Engineer: The target is an Apple domain-containing protein from Nematostella vectensis.

Target sequence: MFALTDLRGVFLYGVSIIAFTFSSSSFYSHYGSTLINSTFKSLVAENPGDCNLKCFDEEGCMSINYDRENKKCELNNATKETHSTRLVRHARSIYATIKSPPVFPECKNYKLLTDASRHKSFYQDQQFCDWNLVPGWYRFSGEAGTMMMNECLPKYDRCGGGYLGWMDGTLPLYAHGIVERIACFYRAGNCCAMMVNIRVRNCGCFYVYELKKPPACNLRYCGE

Starting minibinder: MTEEEKEIITVKKDIKEELKRVKKELKKVEKVSKTPSELAKLEMFKAETSRLAKKVDEYFKNGADLDELMDLFNEALDLELEMFHTYRAIRKQ

Predicted structure:
């Protein structure tokens, strides 16, 4: 039985590049509100999620009003962003939009890091160099893994040799936006003997990292 | 009972029902998640659902005001909607 989250890179090639966008913030739902004068279709729905699904399947639907008491699902052709004065208080209603969260520029415009030698499991004593790395936003993909290595690997014969770079700290949630982190490089028993400030964003189905060239050639950003 | 007190009772009931739907939708996503990317997102949904459940407990215990409770409901519904979109995207593959 293979482990889907294991070090075997083959399954990483099967990962869809289609970004799933989502939000865990209240930005998309408004309890106790309704968007007046915007409804083009009304139907019955069991709950607000069901109403949202019906909107998703309906051409031209941009938002919903859901009356909890009557199970009435109103499909709207406007949003609070396009017609903000129409959003009014209505205690029994929930307003929500089906629009995907904004697609951030760095989630659309990034460079890929795909070299197998970047993967933490790549066993070779040949040294590789990130000195030529163009500063910008990057995504680990393909044989390099799906994200930057997030734990220290105290070895010198992996990731293409040299000082192995990993991200210190927790990966951000989608709602956290762009967060600042440190890329640490292992040397001589010290997991953070050298460091580079980086930025990270959760794009839904993948992470993007704002990287810059390390201060020396033998420092390499590793994937997993 | 004031109108605000009635609204607090109502929104608390709605939060409880919405949390049940969040947990149900999480189970649906779990059943269909197979690829490494889908499994990573599933773990994120599990963590968010746990965080939400703890936040609900804390807010109910500490007497959160109406605005805080309305925002909490919105957090729950937004999480459910994100899982709906994820479930559908997986099923269409």
């Amino acid at each position: 039985m293979f482990a889907l989250t294991d070090l075997r890179g083959v399954f990483l090639y099967g990962v869809s590049i289609i970004a799933f966008t989502f939000s865990s913030s209240s930005f998309y739902s408004h309890y106790g509100s309704t968007l007046i004068n915007s409804t083009f279709k009304s139907l019955v729905a069991e709950n607000p999620g069901d109403c949202n699904l019906k909107c998703f399947d309906e051409e031209g639907c941009m938002s919903i009003n859901y009356d909890r008491e009557n199970k009435k699902c109103e499909l709207n052709n406007a949003t609070k962003e396009t017609h903000s004065t129409r959003l009014v208080r209505h205690a029994r209603s929930i307003y929500a939009t089906i629009k995907s969260p904004p697609v951030f520029p760095e989630c659309k415009n990034y460079k890929l890091l795909t070299d197998a030698s970047r993967h933490k499991s790549f066993y070779q004593d040949q040294q590789f160099c990130d000195w030529n790395l163009v500063p910008g936003w990057y995504r680990f993909s393909g044989e390099a893994g799906t994200m930057m290595m997030n734990e220290c690997l105290p070895k010198y014969d992996r990731c293409g040799g040299g000082y192995l770079g990993w991200m210190d700290g927790t990966l951000p949630l989608y709602a956290h936006g762009i967060v600042e982190r440190i890329a640490c490089f292992y040397r001589a028993g010290n997991c953070c003997a050298m460091m580079v400030n980086i930025r990270v964003r959760n794009c839904g189905c993948f992470y993007v990292y704002e990287l810059k060239k390390p201060p020396a050639c033998n420092l390499r950003y590793c994937g997993e | 009972m004031t109108e605000e007190e009635k609204e607090i009772i109502t929104v608390k009931k709605d939060i409880k029902e919405e949390l049940k739907r969040v947990k149900k939708e999480l189970k649906k996503v779990e059943k269909v998640s197979k690829t490494p990317s889908e499994l990573a997102k599933l773990e994120m949904f599990k963590a968010e659902t746990s965080r939400l459940a703890k936040k609900v407990d804390e807010y109910f215990k500490n007497g959160a005001d109406l605005d805080e409770l309305m925002d909490l409901f919105n957090e729950a519904l937004d999480l459910e909607l994100e899982m709906f979109h994820t479930y559908r995207a997986i099923r269409k593959q």

Analyst: All structures and outcomes here are model predictions, with no experimental test behind them.

Engineer: The first round makes D78->N and L81->A in the binder's third helix. What happens?

Analyst: The pair is expected to reduce affinity. D78 hydrogen-bonds to the side chain and backbone of target S29, whereas in the shifted pose N78 bonds to the backbone of target F27. Alanine no longer reaches target N52 as leucine does. Either loss could matter, and we keep the starting design.

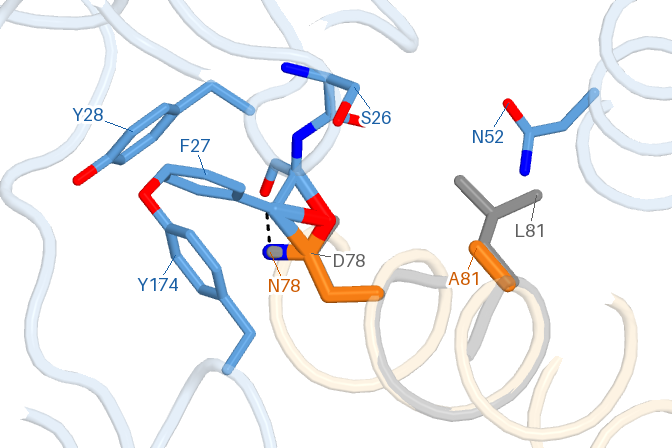
D78->N and L81->A near target F27, Y28 and N52, with old side chains gray, new ones orange and target residues blue. The close-ups each come from a single predicted structure, whose polar contacts are dashed; some don't hold up in repeat predictions, and the text doesn't count them.

Engineer: What about E75->K with L79->W, on the same helix?

Analyst: That is predicted to be neutral, so neither is kept. Position 75 has no stable contact with either charge. The tryptophan rests against target S23, S24 and S25, which leucine does not, but these small polar residues probably offer a large ring little reward.

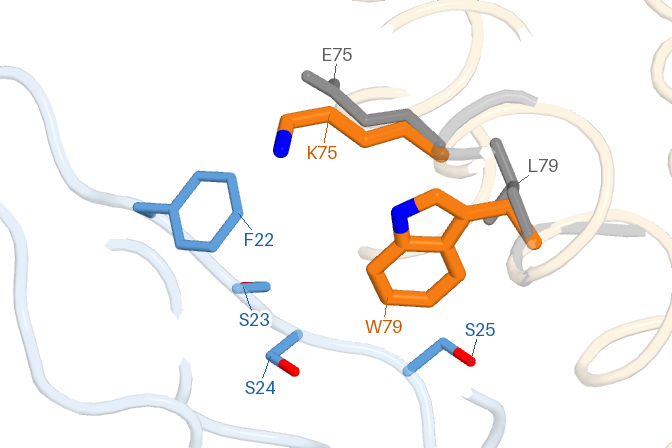
L79->W and E75->K, with target F22, S23, S24 and S25.

Engineer: And N74->L with E82->Q?

Analyst: They come out far behind in the prediction, with no reliable placement on the target. N74 hydrogen-bonds to the backbone of target S29 and Y31, which a leucine side chain cannot do. E82 has no lasting contact, so I suspect position 74, though this pair cannot settle it.

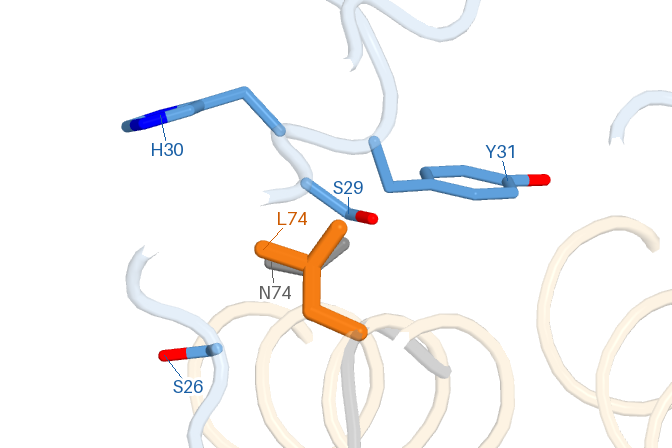
N74->L overlaid on the earlier pose, beside target S29, H30 and Y31.

Engineer: Suppose we make D14->Y in the first helix, plus D78->Y.

Analyst: The calculation strongly disfavors that, and again finds no trustworthy pose. D14 forms a salt bridge with target R68 and a hydrogen bond with target Y31, while D78 holds target S29. Bulky, uncharged rings plausibly fit poorly in place of these compact acids.

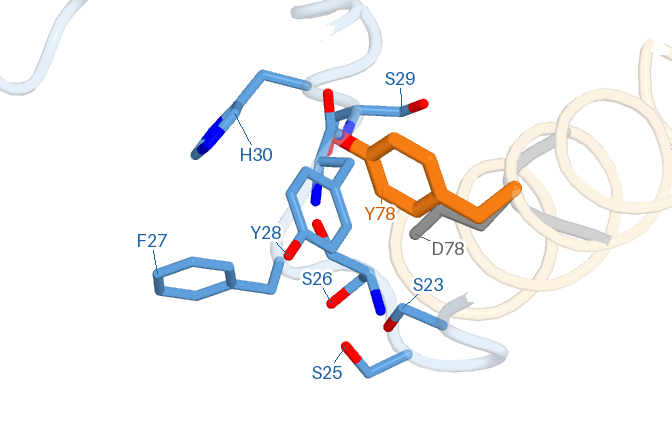
D78->Y overlaid on the earlier pose, near target F27, Y28 and S29.

Engineer: How does D14->Q do, together with A89->M?

Analyst: It is predicted to be strongly deleterious, and the binding pose is uncertain. Glutamine can hydrogen-bond but lacks the charge to pair with target R68. That may be the cost, although the methionine, replacing an alanine with no steady contact, cannot be cleared.

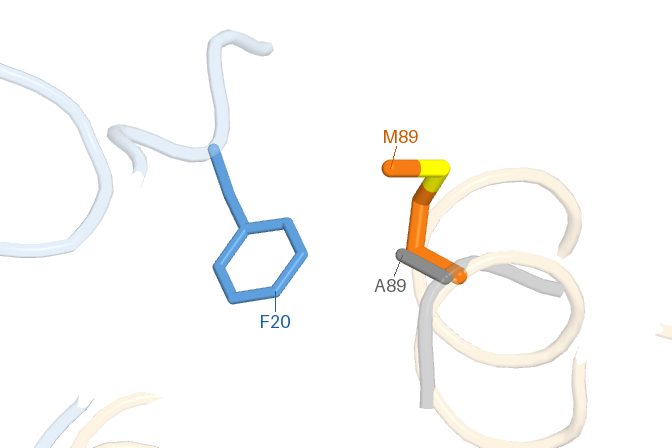
A89->M overlaid on the earlier pose, with target F20.

Engineer: What comes of F73->H and N74->T in the third helix?

Analyst: Affinity is expected to fall. Histidine still lies against target Y31 and I94, as phenylalanine does. Threonine only touches target S26, without asparagine's backbone hydrogen bonds, perhaps because it is shorter and branched. The pose also moves, separating binder E7 from target R89.

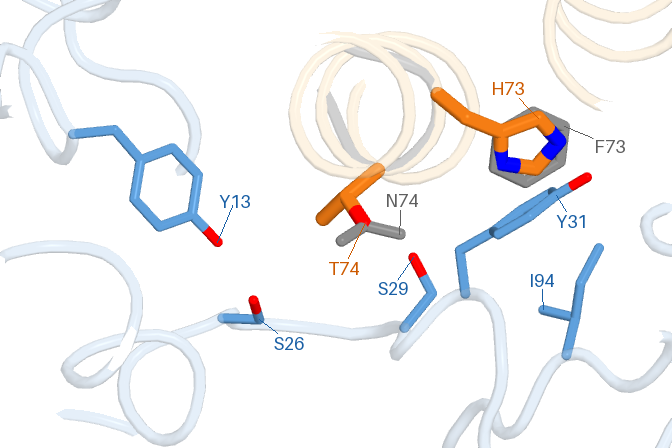
N74->T and F73->H, with target S26, S29, Y31 and I94.

Engineer: And F73->Y with A89->E?

Analyst: This pair is expected to enhance affinity, and both edits enter the working design. Tyrosine preserves the aromatic packing on target Y31 and I94, while E89 finds no stable partner. As the binder resettles, its D71 and N74 meet target F27, and its D78 bonds to the backbone of target Y28. That fit may explain the gain, but neither edit can be credited alone.

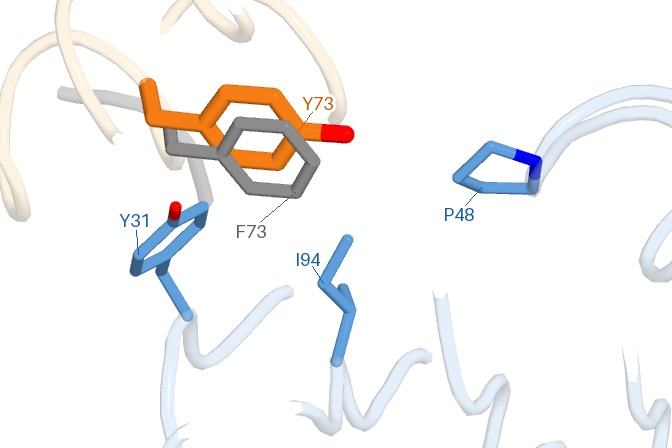
F73->Y beside target Y31, P48 and I94.

Engineer: What does F84->R do by itself, further along that helix?

Analyst: It comes out ahead in the prediction and is carried forward. In the working design, F84 leans on target L53 and F56. Arginine keeps L53, touches G49, and adds a hydrogen bond to target N47 and a salt bridge to target D50. The site seems to suit a long side chain that passes over a hydrophobic surface and ends in a positive charge. The pose shifts too, bringing in target F22.

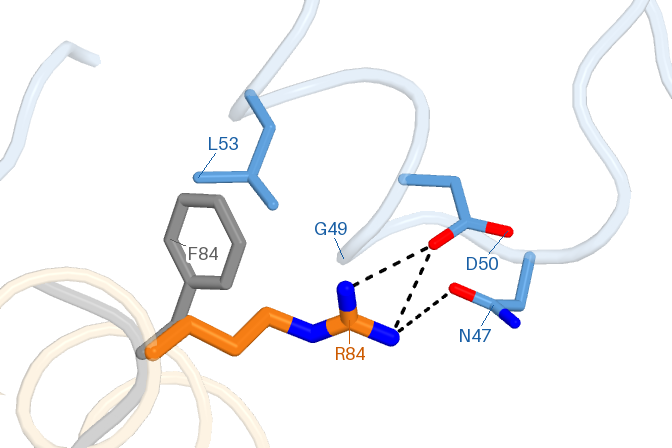
F84->R among target N47, G49, D50 and L53.

Engineer: Next is D78->Y with R88->H.

Analyst: That is expected to reduce affinity sharply. Y78 lies against target Y28 but gives up aspartate's hydrogen bonds to target S29. H88 touches target F56 and hydrogen-bonds to target D57, replacing arginine's salt bridge there. The new ring contacts apparently fail to make up for the lost polar ones.

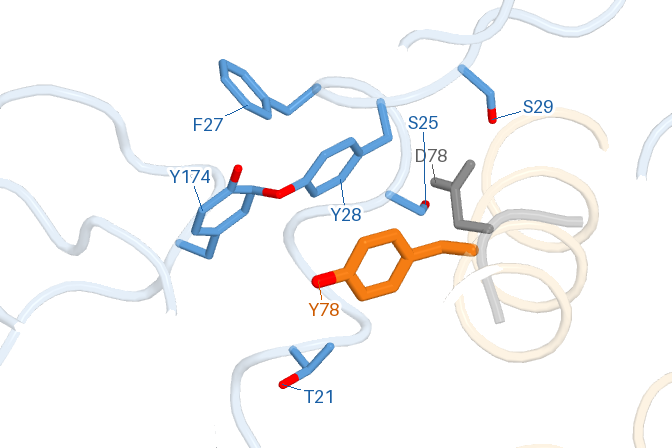
D78->Y near target F27, Y28 and S29.

Engineer: How about N74->E with L81->A?

Analyst: These fall far behind the working design in the prediction. Glutamate keeps a backbone hydrogen bond to target Y31 but not to S29, possibly because it is longer and lacks asparagine's donor group. A81 trades target N52 for F27, and binder D14 slips off target Y31.

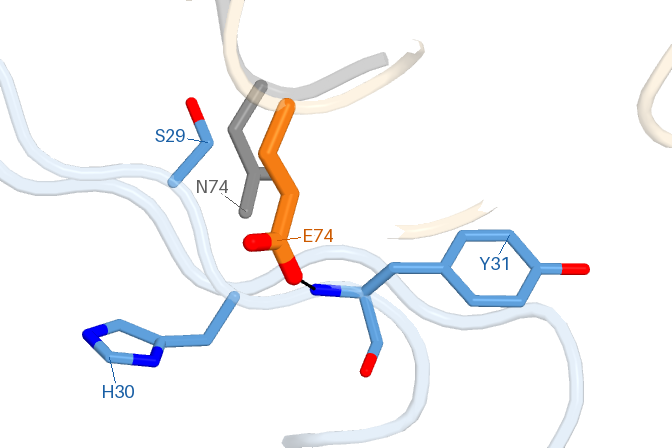
N74->E against target S29, H30 and Y31.

Engineer: And E80->T alone, also in the third helix?

Analyst: It is disfavored by the calculation. E80 only grazes target N47 and G49, and threonine makes no steady contact, which hardly explains the result. The pose changes, though, and binder V11 and D14 lose their packing and hydrogen bond, respectively, with target Y31. The effect may be indirect.

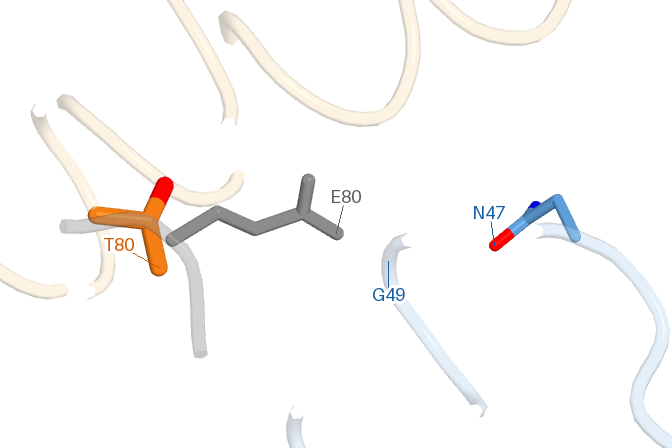
E80->T near target N47 and G49.

Engineer: What is the outcome of D14->F with N74->D?

Analyst: The combination is predicted to be deleterious. F14 still packs against target Y31 and R68, but without the hydrogen bond or salt bridge. D74 keeps the backbone bond to target Y31 and loses the one to S29, suggesting that matching asparagine's size is not enough.

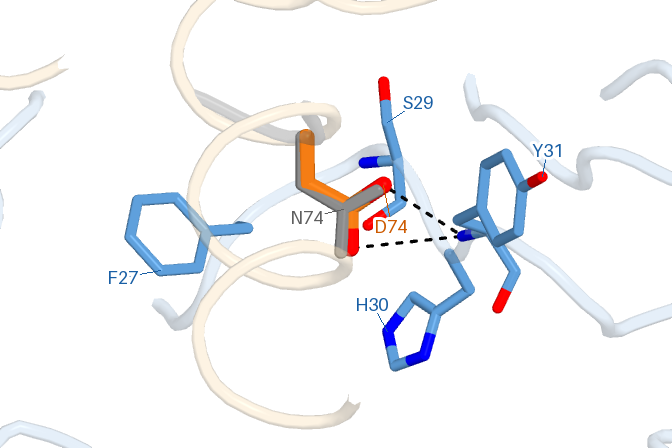
N74->D beside target S29, H30 and Y31.

Engineer: And D14->F paired with L66->A?

Analyst: A large drop in affinity is expected. Phenylalanine again keeps the packing and loses aspartate's polar bonds, and binder N74 lets go of the target S29 backbone. Position 66 has no stable target contact as either residue. Shrinking it might loosen the binder's own helices, but that is conjecture.

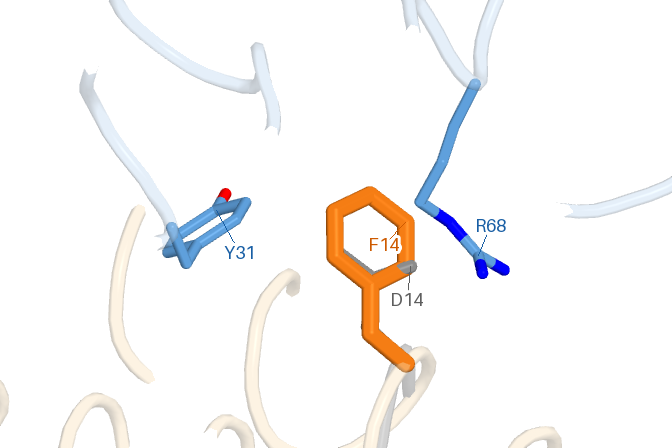
D14->F with target Y31 and R68.

Engineer: What about R21->F on its own, in the first helix?

Analyst: It comes out behind in the prediction. Both side chains rest on target N47, so the local contact does not explain why. In the altered pose, however, binder R84 loses its salt bridge to target D50, which may contribute.

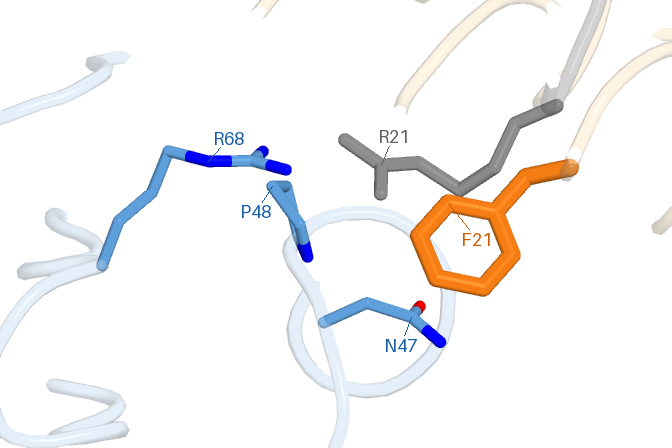
R21->F near target N47, P48 and R68.

Engineer: Now H85->Y and K92->A, toward the end of the third helix?

Analyst: The calculation favors them, and both join the working design. Y85 keeps histidine's hydrogen bond to target N52 and its packing on L53 and F56, then extends to target Y28 and K99, bonding to the K99 backbone. Where K92 has no settled contact, A92 tucks against target F104 and Y174, and its backbone bonds to target R201. A longer ring and a smaller residue near the tip plausibly seat this end better, though their shares are unknown.

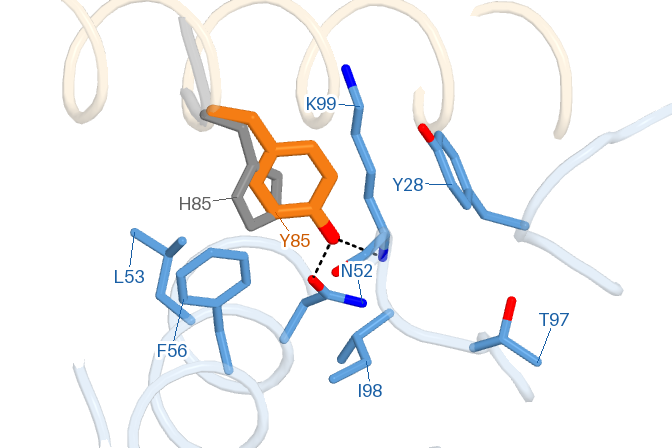
H85->Y among target Y28, N52, L53, F56 and K99.

Engineer: How do R84->V and A92->V fare?

Analyst: They are expected to reduce affinity. V84 retains only target L53, having neither the reach nor the charge for the bonds to N47 and D50. V92 loses alanine's contacts with target F104, Y174 and R201, perhaps because a branched side chain fits less easily there.

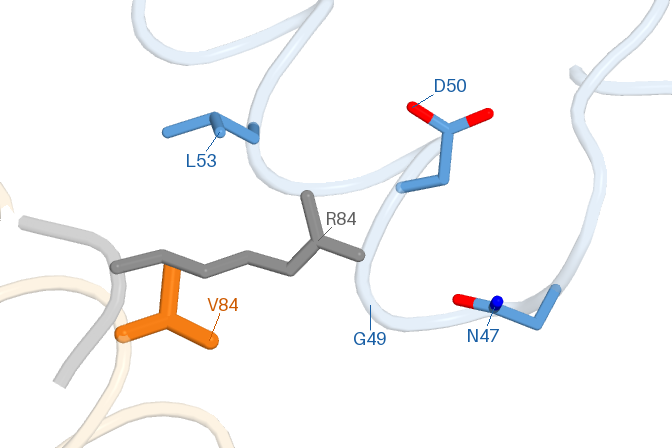
R84->V with target N47, G49, D50 and L53.

Engineer: And N74->L by itself?

Analyst: It is predicted to be strongly deleterious. Leucine sits against target S29, H30 and Y31, but the backbone hydrogen bonds are gone, and binder D14, L77 and D78 also lose contacts. With this edit isolated, the likely lesson is that packing cannot replace asparagine's polar bonds here.

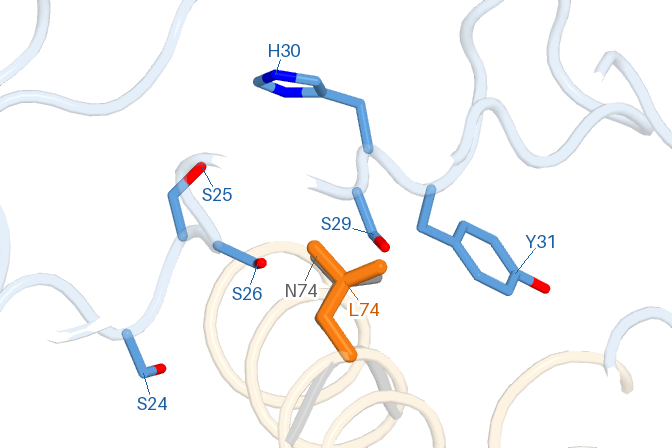
N74->L beside target S26, S29, H30 and Y31.

Engineer: Which design is best overall?

Analyst: The one carrying F73->Y, F84->R, H85->Y, A89->E and K92->A. It comes out far ahead of the start in the prediction, with a confidently modelled interface.

Final sequence: MTEEEKEIITVKKDIKEELKRVKKELKKVEKVSKTPSELAKLEMFKAETSRLAKKVDEYFKNGADLDELMDLYNEALDLELEMRYTYREIRAQ

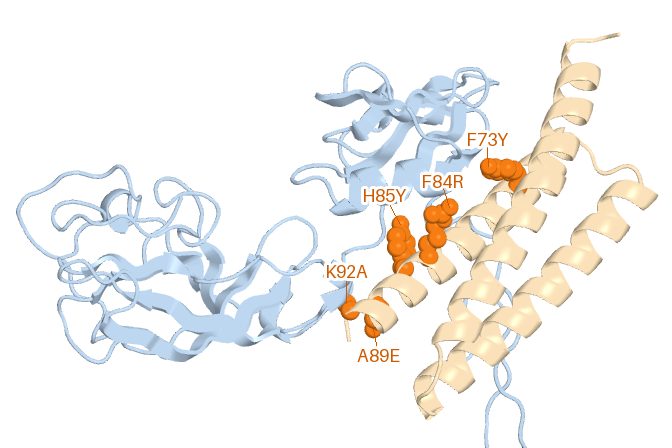
The whole final complex, with the target pale blue, the binder pale orange and the changed side chains as orange spheres.

Engineer: So what does this target want from a binder?

Analyst: The predictions favor a third helix anchored by precise polar contacts. Binder N74 bonds to the backbone of target S29 and Y31, and D78 to the stretch from F27 to S29. From the first helix, D14 pairs with target R68 and Y31. Every variant changing one of these positions falls behind, though only N74->L is examined alone.

Around them, the favored design has an aromatic ring at 73 against target Y31 and I94, leucines at 77 and 81 for packing, and arginines at 84 and 88 facing target D50 and D57. Tyrosine at 85 spans target Y28, F56 and K99, and a small alanine at 92 fits by target F104 and Y174.

The calculations argue against swapping the polar anchors for hydrophobic or bulky residues, or shortening those arginines. They also favor keeping R21 and E80, whose modest contacts seem to understate their influence on the pose.